# Reshaping an antibody interface against YqfC

The target is the sporulation protein YqfC from Hydrogenibacillus, possibly just one domain of it. The site is a patch of strands and adjoining loops that mixes hydrophobic and charged side chains, and the binder is an antibody Fv.

Target sequence: MRRLRRWFEAGVRVAELPPDVVLDVPRVTAIGTVHLYLENHRGLEAFSATEIRFRTATGRLAVRGEELVLRALDPSEALVEGRIRSVDWDRSE

Starting design: VH: EVQLQQSGPELVKPGASVKISCKTSGYTFTDYYMYWVKQSLGKSLEWIGGNYPGIDFTTYKQFFKGKATLTVDKSSSTAYMELRSLTSEDSAVYYCARSGLSIKYAMDFWGQGTSVTVSS VL: DIVMTQSQKFMSTSVGDRVSVTCKSSQNVNNYLAWYQQKPGQSPKALIYSASNRFSGVPDHFTGSGSGTDFTLTISNVQSADLAEYFCQQSGISPETFGGGTKLEIK

Backbone model:
Amino acid sequence: MRRLRRWFEAGVRVAELPPDVVLDVPRVTAIGTVHLYLENHRGLEAFSATEIRFRTATGRLAVRGEELVLRALDPSEALVEGRIRSVDWDRSE
Amino acid sequence: EVQLQQSGPELVKPGASVKISCKTSGYTFTDYYMYWVKQSLGKSLEWIGGNYPGIDFTTYKQFFKGKATLTVDKSSSTAYMELRSLTSEDSAVYYCARSGLSIKYAMDFWGQGTSVTVSS
Amino acid sequence: DIVMTQSQKFMSTSVGDRVSVTCKSSQNVNNYLAWYQQKPGQSPKALIYSASNRFSGVPDHFTGSGSGTDFTLTISNVQSADLAEYFCQQSGISPETFGGGTKLEIK
Repeated sequence: MRRLRRWFEAGVRVAELPPDVVLDVPRVTAIGTVHLYLENHRGLEAFSATEIRFRTATGRLAVRGEELVLRALDPSEALVEGRIRSVDWDRSE
Repeated sequence: EVQLQQSGPELVKPGASVKISCKTSGYTFTDYYMYWVKQSLGKSLEWIGGNYPGIDFTTYKQFFKGKATLTVDKSSSTAYMELRSLTSEDSAVYYCARSGLSIKYAMDFWGQGTSVTVSS
Repeated sequence: DIVMTQSQKFMSTSVGDRVSVTCKSSQNVNNYLAWYQQKPGQSPKALIYSASNRFSGVPDHFTGSGSGTDFTLTISNVQSADLAEYFCQQSGISPETFGGGTKLEIK
């Protein structure tokens, strides 16, 4: 099922949107400074010890820090581990 | 002193299940991953998956989803792996090993291994 | 999944020689590379973490090098106790994966 955020941006009545369309945005859950869970990503773009970058519906999301690894990587979910300093949202090109 | 003590050898029939334990001591159980690794006779090591008890996280290599169930008991600092629907291809030595950020994601301590033999 | 390739399955050497065990990853794993030694009938023993750092108690004639996709474990001044199988393993991107192993024989 697909989430279509453009309905909110166009001012259309929200009551007619399927629930899963409203939630097609990336969701980040930080557990302390060591673990970061990412939902609704659209793929891994870059991987290094200091930066892990994902494509999302709203642009790029970069996790930055030191000693970063991917403890889980599924088509739309990921768990980043390491010494996390920041999460940066680079909205659409 | 860090110790990972695994349960003893298992001789089981095809189709049965087995549950292997890995009891830990000498460190804070919730601060590290506990991984499981399969080694068939004369073959390489294969990562099965693991638990991170500190955040109740469990992960599996895709092939082992449905074959293995990985759990922990924080109160006893013990990790468990259950293997179900056993076939001869599951005959192997199975290791538990700890890992984590503080040891640079390597597996620094390993259990002694548990031999599982699936007899015809 | 990241494939870890140890192209040499078997190596034969003599005491006092220098050998290099190679490991190649199918994609960049930074320095998230470990080496393990497994002697016959024993559990794996960690030798090297982060591509080049020895664990405590590991003899200094074991040296790890490389980064990214190409890694080497060098055993200088080989000793009879070095008879073992050596595995590389990446931990940068799940699932974690091992190389196929390299058996070192001493002649």

Every structure here is predicted, and every verdict on binding is computed from those models rather than measured. Numbering runs sequentially along each chain. Binder residues are marked VH or VL, and unmarked residues belong to the target. Each round edits the parent, the best design so far, which stays unless a variant beats it.

## Round 1: VH Y33K / VL I93W

VH Tyr33 lies against Arg71 and hydrogen-bonds to Glu81, while VL Ile93 rests on Phe47 and Leu70. Our calculations indicate that the pair strongly disfavors complex formation. No reliable pose emerges. Lysine may be repelled by Arg71, or tryptophan may overfill the hydrophobic patch.

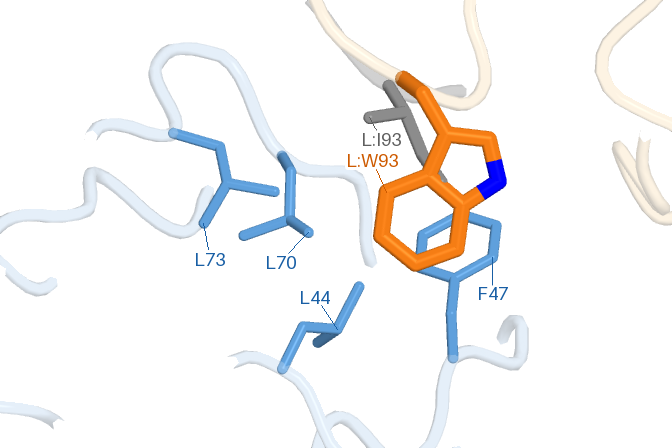
VL I93W overlaid on the parent's pose, with the old side chain gray, the new one orange, and target Leu44, Phe47, Leu70 and Leu73 blue. Here and below, any dashes link polar atoms that lie close in one sampled model; the text follows the consensus of the predictions, so the two can differ.

## Round 2: VH K104R / VL G92H

VH Lys104 forms a salt bridge with Glu67 near Arg83, and VL Gly92 pairs backbone to backbone with Leu70. The edits yield a binder predicted to grip far less firmly than the parent. Its placement is uncertain, but since arginine keeps the charge, crowding by histidine is a plausible cause.

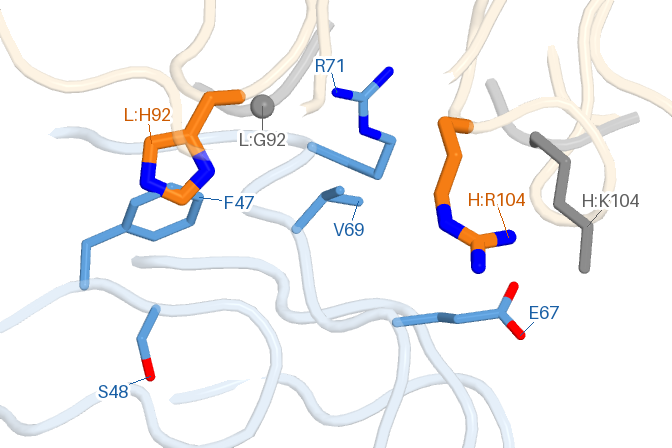
VH K104R and VL G92H overlaid on the parent's pose, near target Phe47, Glu67 and Val69.

## Round 3: VH Y105R / VL S94A

VH Tyr105 contacts Val69 and Glu81 and hydrogen-bonds to the Glu67 backbone. VL Ser94 bonds to the backbones of Leu70 and Arg71. Relative to the parent, this is a better predicted binder, and both edits carry forward.

VH Arg105 keeps the Glu67 bond and gains a salt bridge with Glu81, which may outweigh its closeness to the positive Arg71. VL Ala94 gives up the Arg71 bond but holds the Leu70 backbone and sits against Arg71 and Ala72. Either edit could supply the gain.

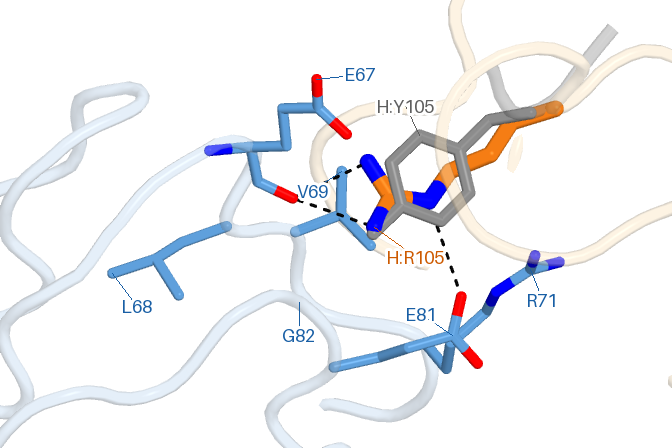
VH Y105R among target Glu67, Val69, Arg71 and Glu81.

## Round 4: VH Y33R / VH F57L

VH Tyr33, still against Arg71, now hydrogen-bonds to His35 as well as Glu81. VH Phe57 covers Tyr37, Ala72 and Leu79. In our calculations the edits heavily disfavor the complex, and no trustworthy pose remains. Both remove an aromatic face, and a positive charge beside Arg71 may add to the cost.

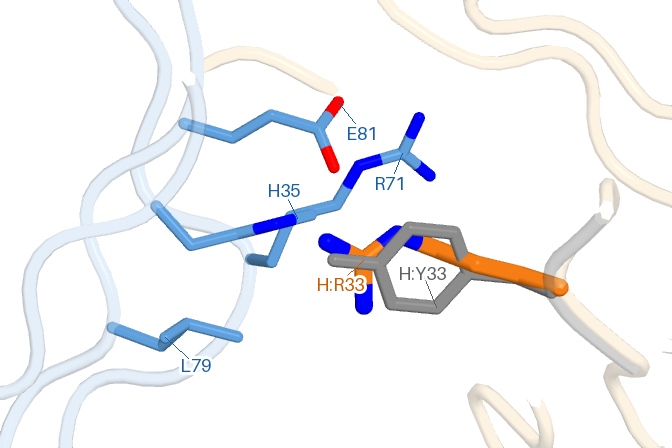
VH Y33R overlaid on the parent's pose, with target His35, Arg71, Leu79 and Glu81.

## Round 5: VH G100D / VL Y32N

The VH Gly100 backbone hydrogen-bonds to Arg71. VL Tyr32 spreads over Phe47, Ala49, Leu68 and Val69 and bonds to the Leu68 backbone. The predicted grip is much weaker than the parent's, with no settled pose. Asparagine is probably too small to replace the ring, and aspartate may not fit where glycine does.

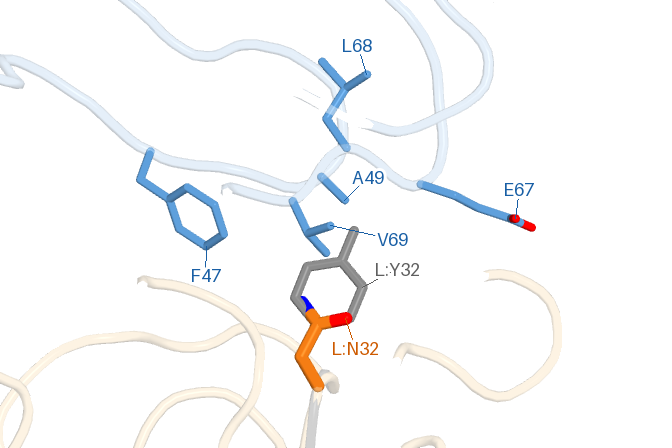
VL Y32N overlaid on the parent's pose, with target Phe47, Ala49, Leu68 and Val69.

## Round 6: VH Y33M / VL I93W

VH Tyr33 engages His35, Arg71 and Glu81, and VL Ile93 meets Phe47 and Leu70. The pair makes a far poorer predicted binder, again without a dependable pose. Methionine is neutral, so repulsion cannot explain both this and round 1. Losing the tyrosine or adding the tryptophan could.

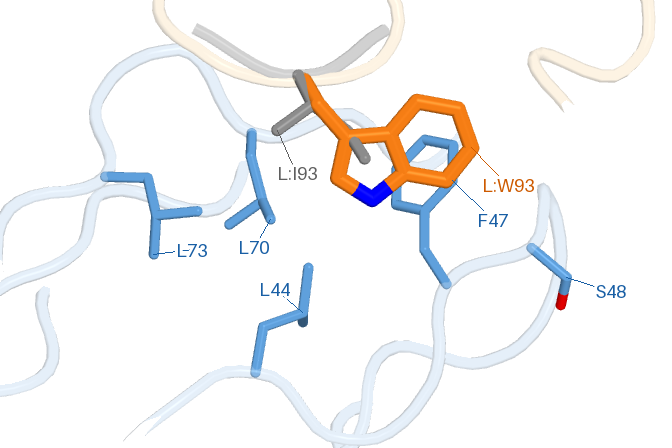
VL I93W overlaid on the parent's pose, beside target Leu44, Phe47, Leu70 and Leu73.

## Round 7: VL N30V / VL G92F

VL Asn30 only grazes Ala49, and VL Gly92 holds the Leu70 backbone. Our calculations indicate that the edits disfavor binding. VL Val30 adds nothing. VL Phe92 keeps the backbone bond and reaches Phe47, Ser48 and Val69, but VL Tyr32 loses its packing against Phe47 and Leu68. The new ring seems to compete with its neighbor.

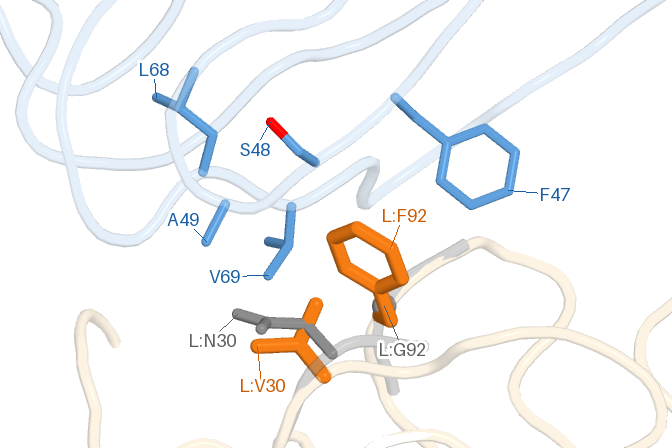
VL N30V and VL G92F near target Phe47, Ser48, Ala49 and Val69.

## Round 8: VH I103E / VL N30Q

Both residues are peripheral, with VH Ile103 brushing Glu67 and VL Asn30 brushing Ala49. The edits yield a binder expected to grip more firmly, and it becomes the parent.

VL Gln30 lies against Ser48 and hydrogen-bonds to the Ala49 backbone, probably because its extra methylene gives the amide enough reach. VH Glu103 sits near the like-charged Glu67, so the contacts explain no benefit from that edit.

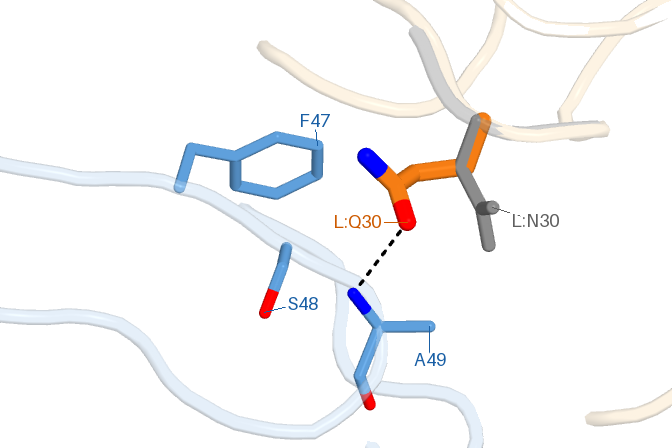
VL N30Q beside target Phe47, Ser48 and Ala49.

## Round 9: VH L101I / VL A94G

VH Leu101 leans on Glu81, while VL Ala94 contacts Arg71 and Ala72 and bonds to the Leu70 backbone. Relative to the parent, the variant is a poorer predicted binder.

VH Ile101 still meets Glu81, but VL Gly94 keeps only the backbone bond. VH Phe57 also leaves Tyr37, and VH Ser99 loses a hydrogen bond to Arg71. Removing the methyl may both cost packing and loosen the loop.

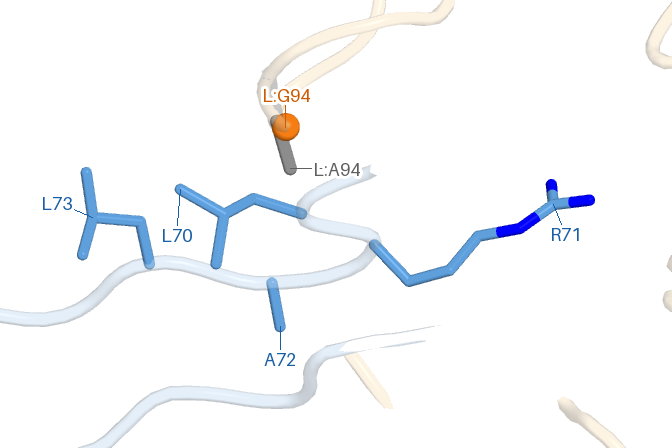
VL A94G along target Leu70, Arg71, Ala72 and Leu73.

## Round 10: VH T59S / VL I93V

VH Thr59 skims Arg71 and Ala72, and VL Ile93 rests on Phe47 and Leu70. By our calculations, trimming both disfavors the complex. Each replacement keeps the same partners, though VL Gln30 loses its bond to Ala49. The local contacts do not explain the decline, which may reflect a small shift in seating.

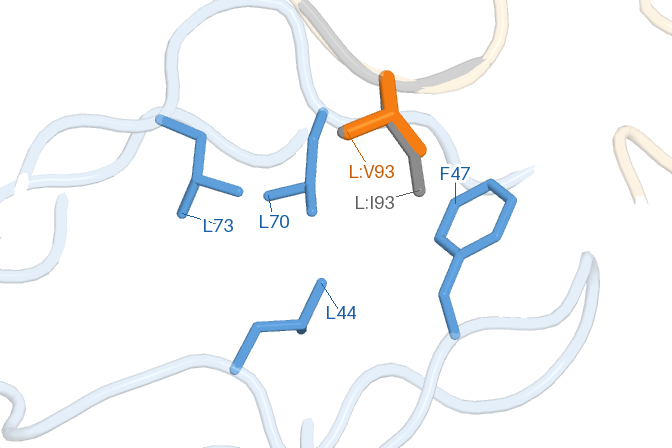
VL I93V facing target Leu44, Phe47, Leu70 and Leu73.

## Round 11: VH F57I / VL G92F

VH Phe57 spans Tyr37, Ala72 and Leu79, and VL Gly92 pairs with Leu70. The modelled grip is far weaker than the parent's.

VH Ile57 retains only Leu79. VL Phe92 again reaches Phe47, Ser48 and Val69, while VL Gln30 loses Ser48 and its Ala49 bond, and VH Leu101 leaves Glu81. Too little bulk at one position probably compounds too much at the other.

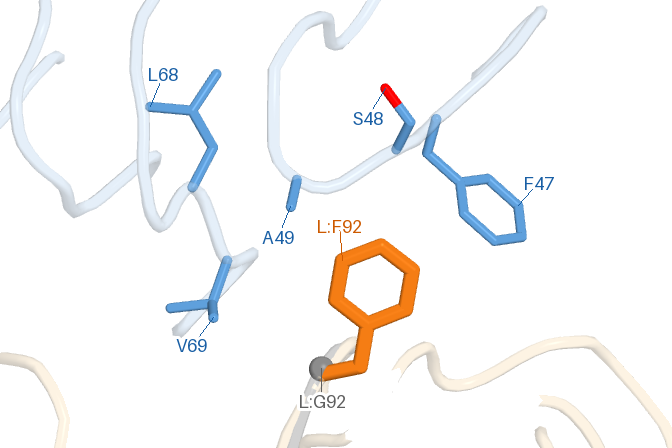
VL G92F near target Phe47, Ser48, Ala49 and Val69.

## Round 12: VH R105Y / VL Q30N

These edits restore starting residues. VH Arg105 bridges to Glu81 and bonds to the Glu67 backbone, and VL Gln30 bonds to the Ala49 backbone. The reversions make a much poorer predicted binder.

VH Tyr105 offers Glu81 a hydrogen bond in place of the salt bridge, and both backbone bonds vanish. VH Tyr33 also loses His35, and VH Phe57 loses Tyr37 and Ala72. This suggests that arginine's charge, glutamine's reach or both contribute to the earlier gains.

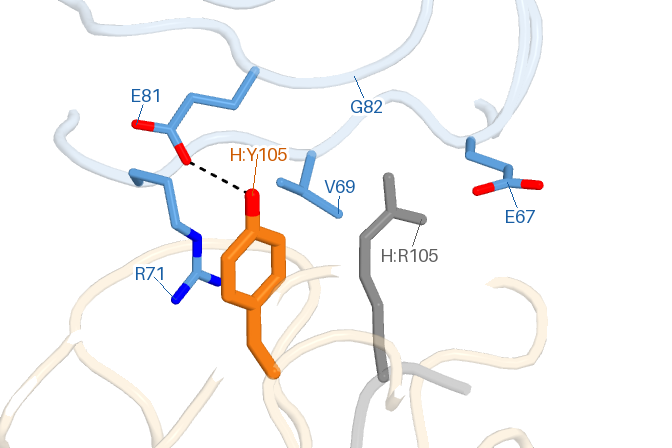
VH R105Y among target Glu67, Val69, Arg71 and Glu81.

## Round 13: VH L101P / VL G92A

VH Leu101 touches Glu81, and VL Gly92 offers only its backbone bond to Leu70. Our calculations indicate that the pair favors complex formation, so both edits are kept.

VL Ala92 preserves the bond and sets its methyl against Phe47, apparently without crowding VL Tyr32. VH Pro101 gives up Glu81 and scarcely reaches Arg71, so any benefit from it may come from stiffening CDR-H3.

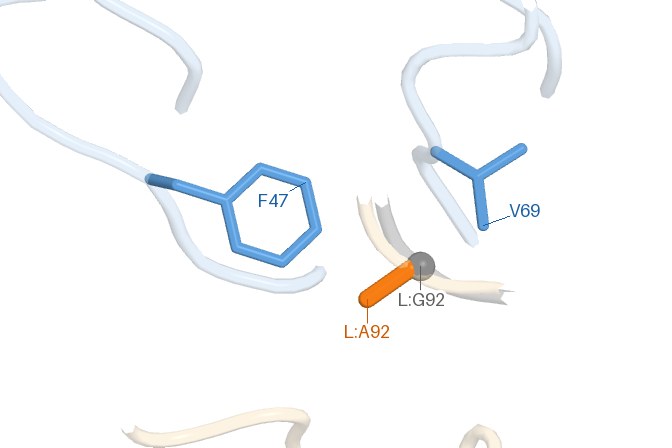
VL G92A beside target Phe47 and Val69.

## Round 14: VH Y52Q / VL Q30N

VH Tyr52 lies against His35, while VL Gln30 contacts Ser48 and bonds to the Ala49 backbone. The edits yield a binder predicted to hold less firmly.

VH Gln52 finds no lasting partner, and VL Asn30 loses the bond, probably for lack of length. Contacts appear elsewhere, but VH Ile55 leaves Leu79 and the salt bridge from VL Glu96 to Arg71 breaks.

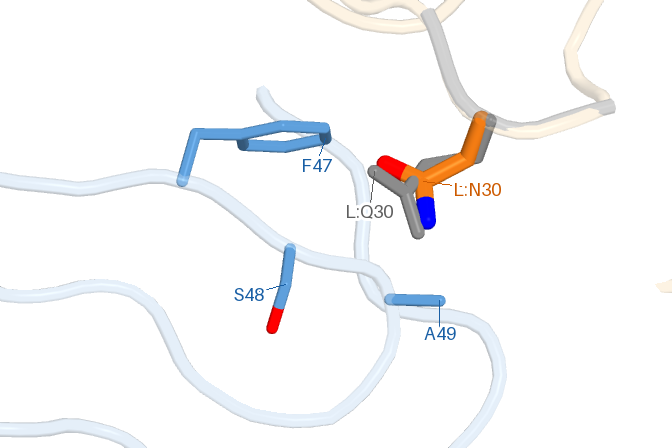
VL Q30N beside target Phe47, Ser48 and Ala49.

## Round 15: VH F57M / VL I93V

VH Phe57 covers Tyr37, Ala72 and Leu79, and VL Ile93 meets Phe47 and Leu70. Against the parent, this is a poorer predicted binder.

VH Met57 keeps only Leu79, suggesting that a flexible chain cannot stand in for the ring. VL Val93 keeps its partners, but as in round 10, VL Gln30 loses its Ala49 bond. New contacts from VH Thr59 and VH Ser102 apparently do not compensate.

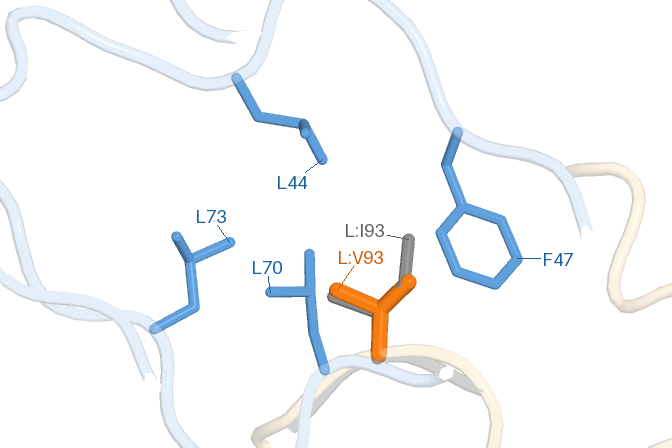
VL I93V with target Leu44, Phe47, Leu70 and Leu73.

## Round 16: VH F57W / VL Y32N

VH Phe57 occupies the same patch, and VL Tyr32 lies across Phe47, Ala49 and Glu67 through Val69. The calculations show the edits disfavoring the complex.

VH Trp57 keeps Tyr37, Ala72 and Leu79, whereas VL Asn32 merely grazes Val69 and VL Gln30 lets go of Ala49. The missing tyrosine is the likelier cause.

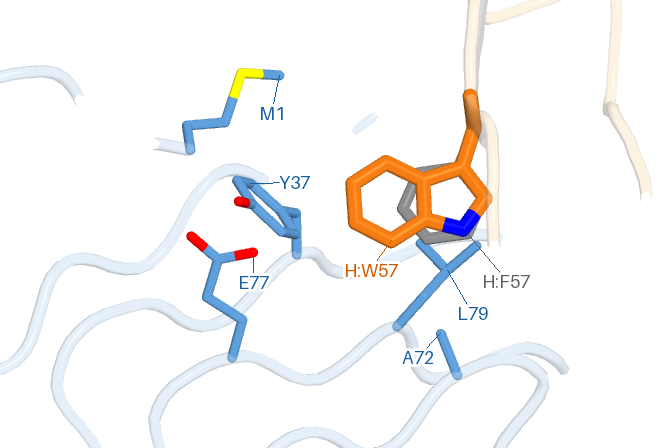
VH F57W with target Tyr37, Ala72 and Leu79.

## Round 17: VH I55V / VL A92V

VH Ile55 contacts Ile31, His35 and Leu79, while VL Ala92 touches Phe47 and pairs with Leu70. The resulting binder is predicted to grip far less firmly.

VH Val55 reaches only Ile31. VL Val92 keeps its own contacts, but VL Tyr32 loses Phe47, Ala49 and its bond to Leu68. The branched side chain may push that tyrosine aside.

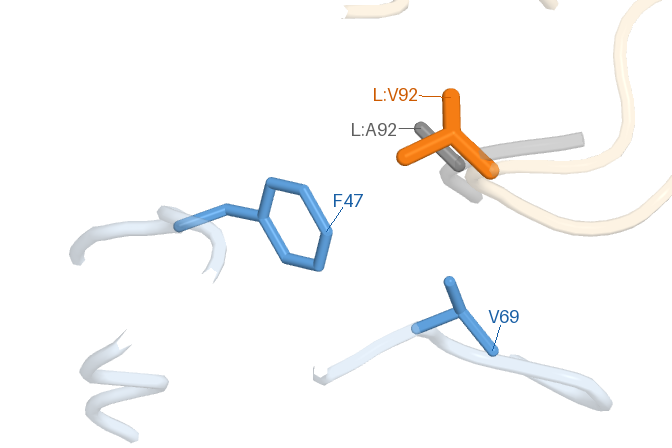
VL A92V beside target Phe47 and Val69.

## What YqfC wants from a binder

The best design comes from round 13 and carries VH L101P/I103E/Y105R and VL N30Q/G92A/S94A. It is predicted to bind far better than the start, with a confidently modelled interface.

Final design: VH: EVQLQQSGPELVKPGASVKISCKTSGYTFTDYYMYWVKQSLGKSLEWIGGNYPGIDFTTYKQFFKGKATLTVDKSSSTAYMELRSLTSEDSAVYYCARSGPSEKRAMDFWGQGTSVTVSS VL: DIVMTQSQKFMSTSVGDRVSVTCKSSQNVQNYLAWYQQKPGQSPKALIYSASNRFSGVPDHFTGSGSGTDFTLTISNVQSADLAEYFCQQSAIAPETFGGGTKLEIK

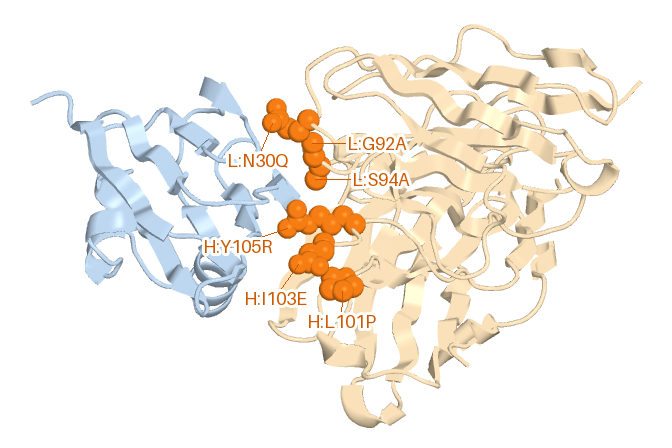
The final complex, with the target pale blue, the binder pale orange and side chains that differ from the start as orange spheres.

Because the edits come in pairs, preferences at single positions are inferences. Around Arg71 and Glu81, the predictions favor a polar network. VH Tyr33 and VH Arg105 engage Glu81, while VH Tyr35, VH Ser99, the VH Gly100 backbone and VL Glu96 hold Arg71. Alongside it they favor broad hydrophobic cover, with VH Tyr52 on His35, VH Ile55 reaching from Ile31 to Leu79, and an aromatic ring at VH 57.

Near Phe47 and Leu70, size appears to matter most. The models favor alanines at VL 92 and 94, which pair with the Leu70 backbone and flank VL Ile93. They also favor tyrosine at VL 32 and a glutamine at VL 30 long enough to reach the Ala49 backbone. They argue against replacing VH Tyr33 or VL Tyr32, shortening the hydrophobic side chains at VH 55, VH 57 and VL 93, placing tryptophan at VL 93, or putting anything bulkier than alanine at VL 92.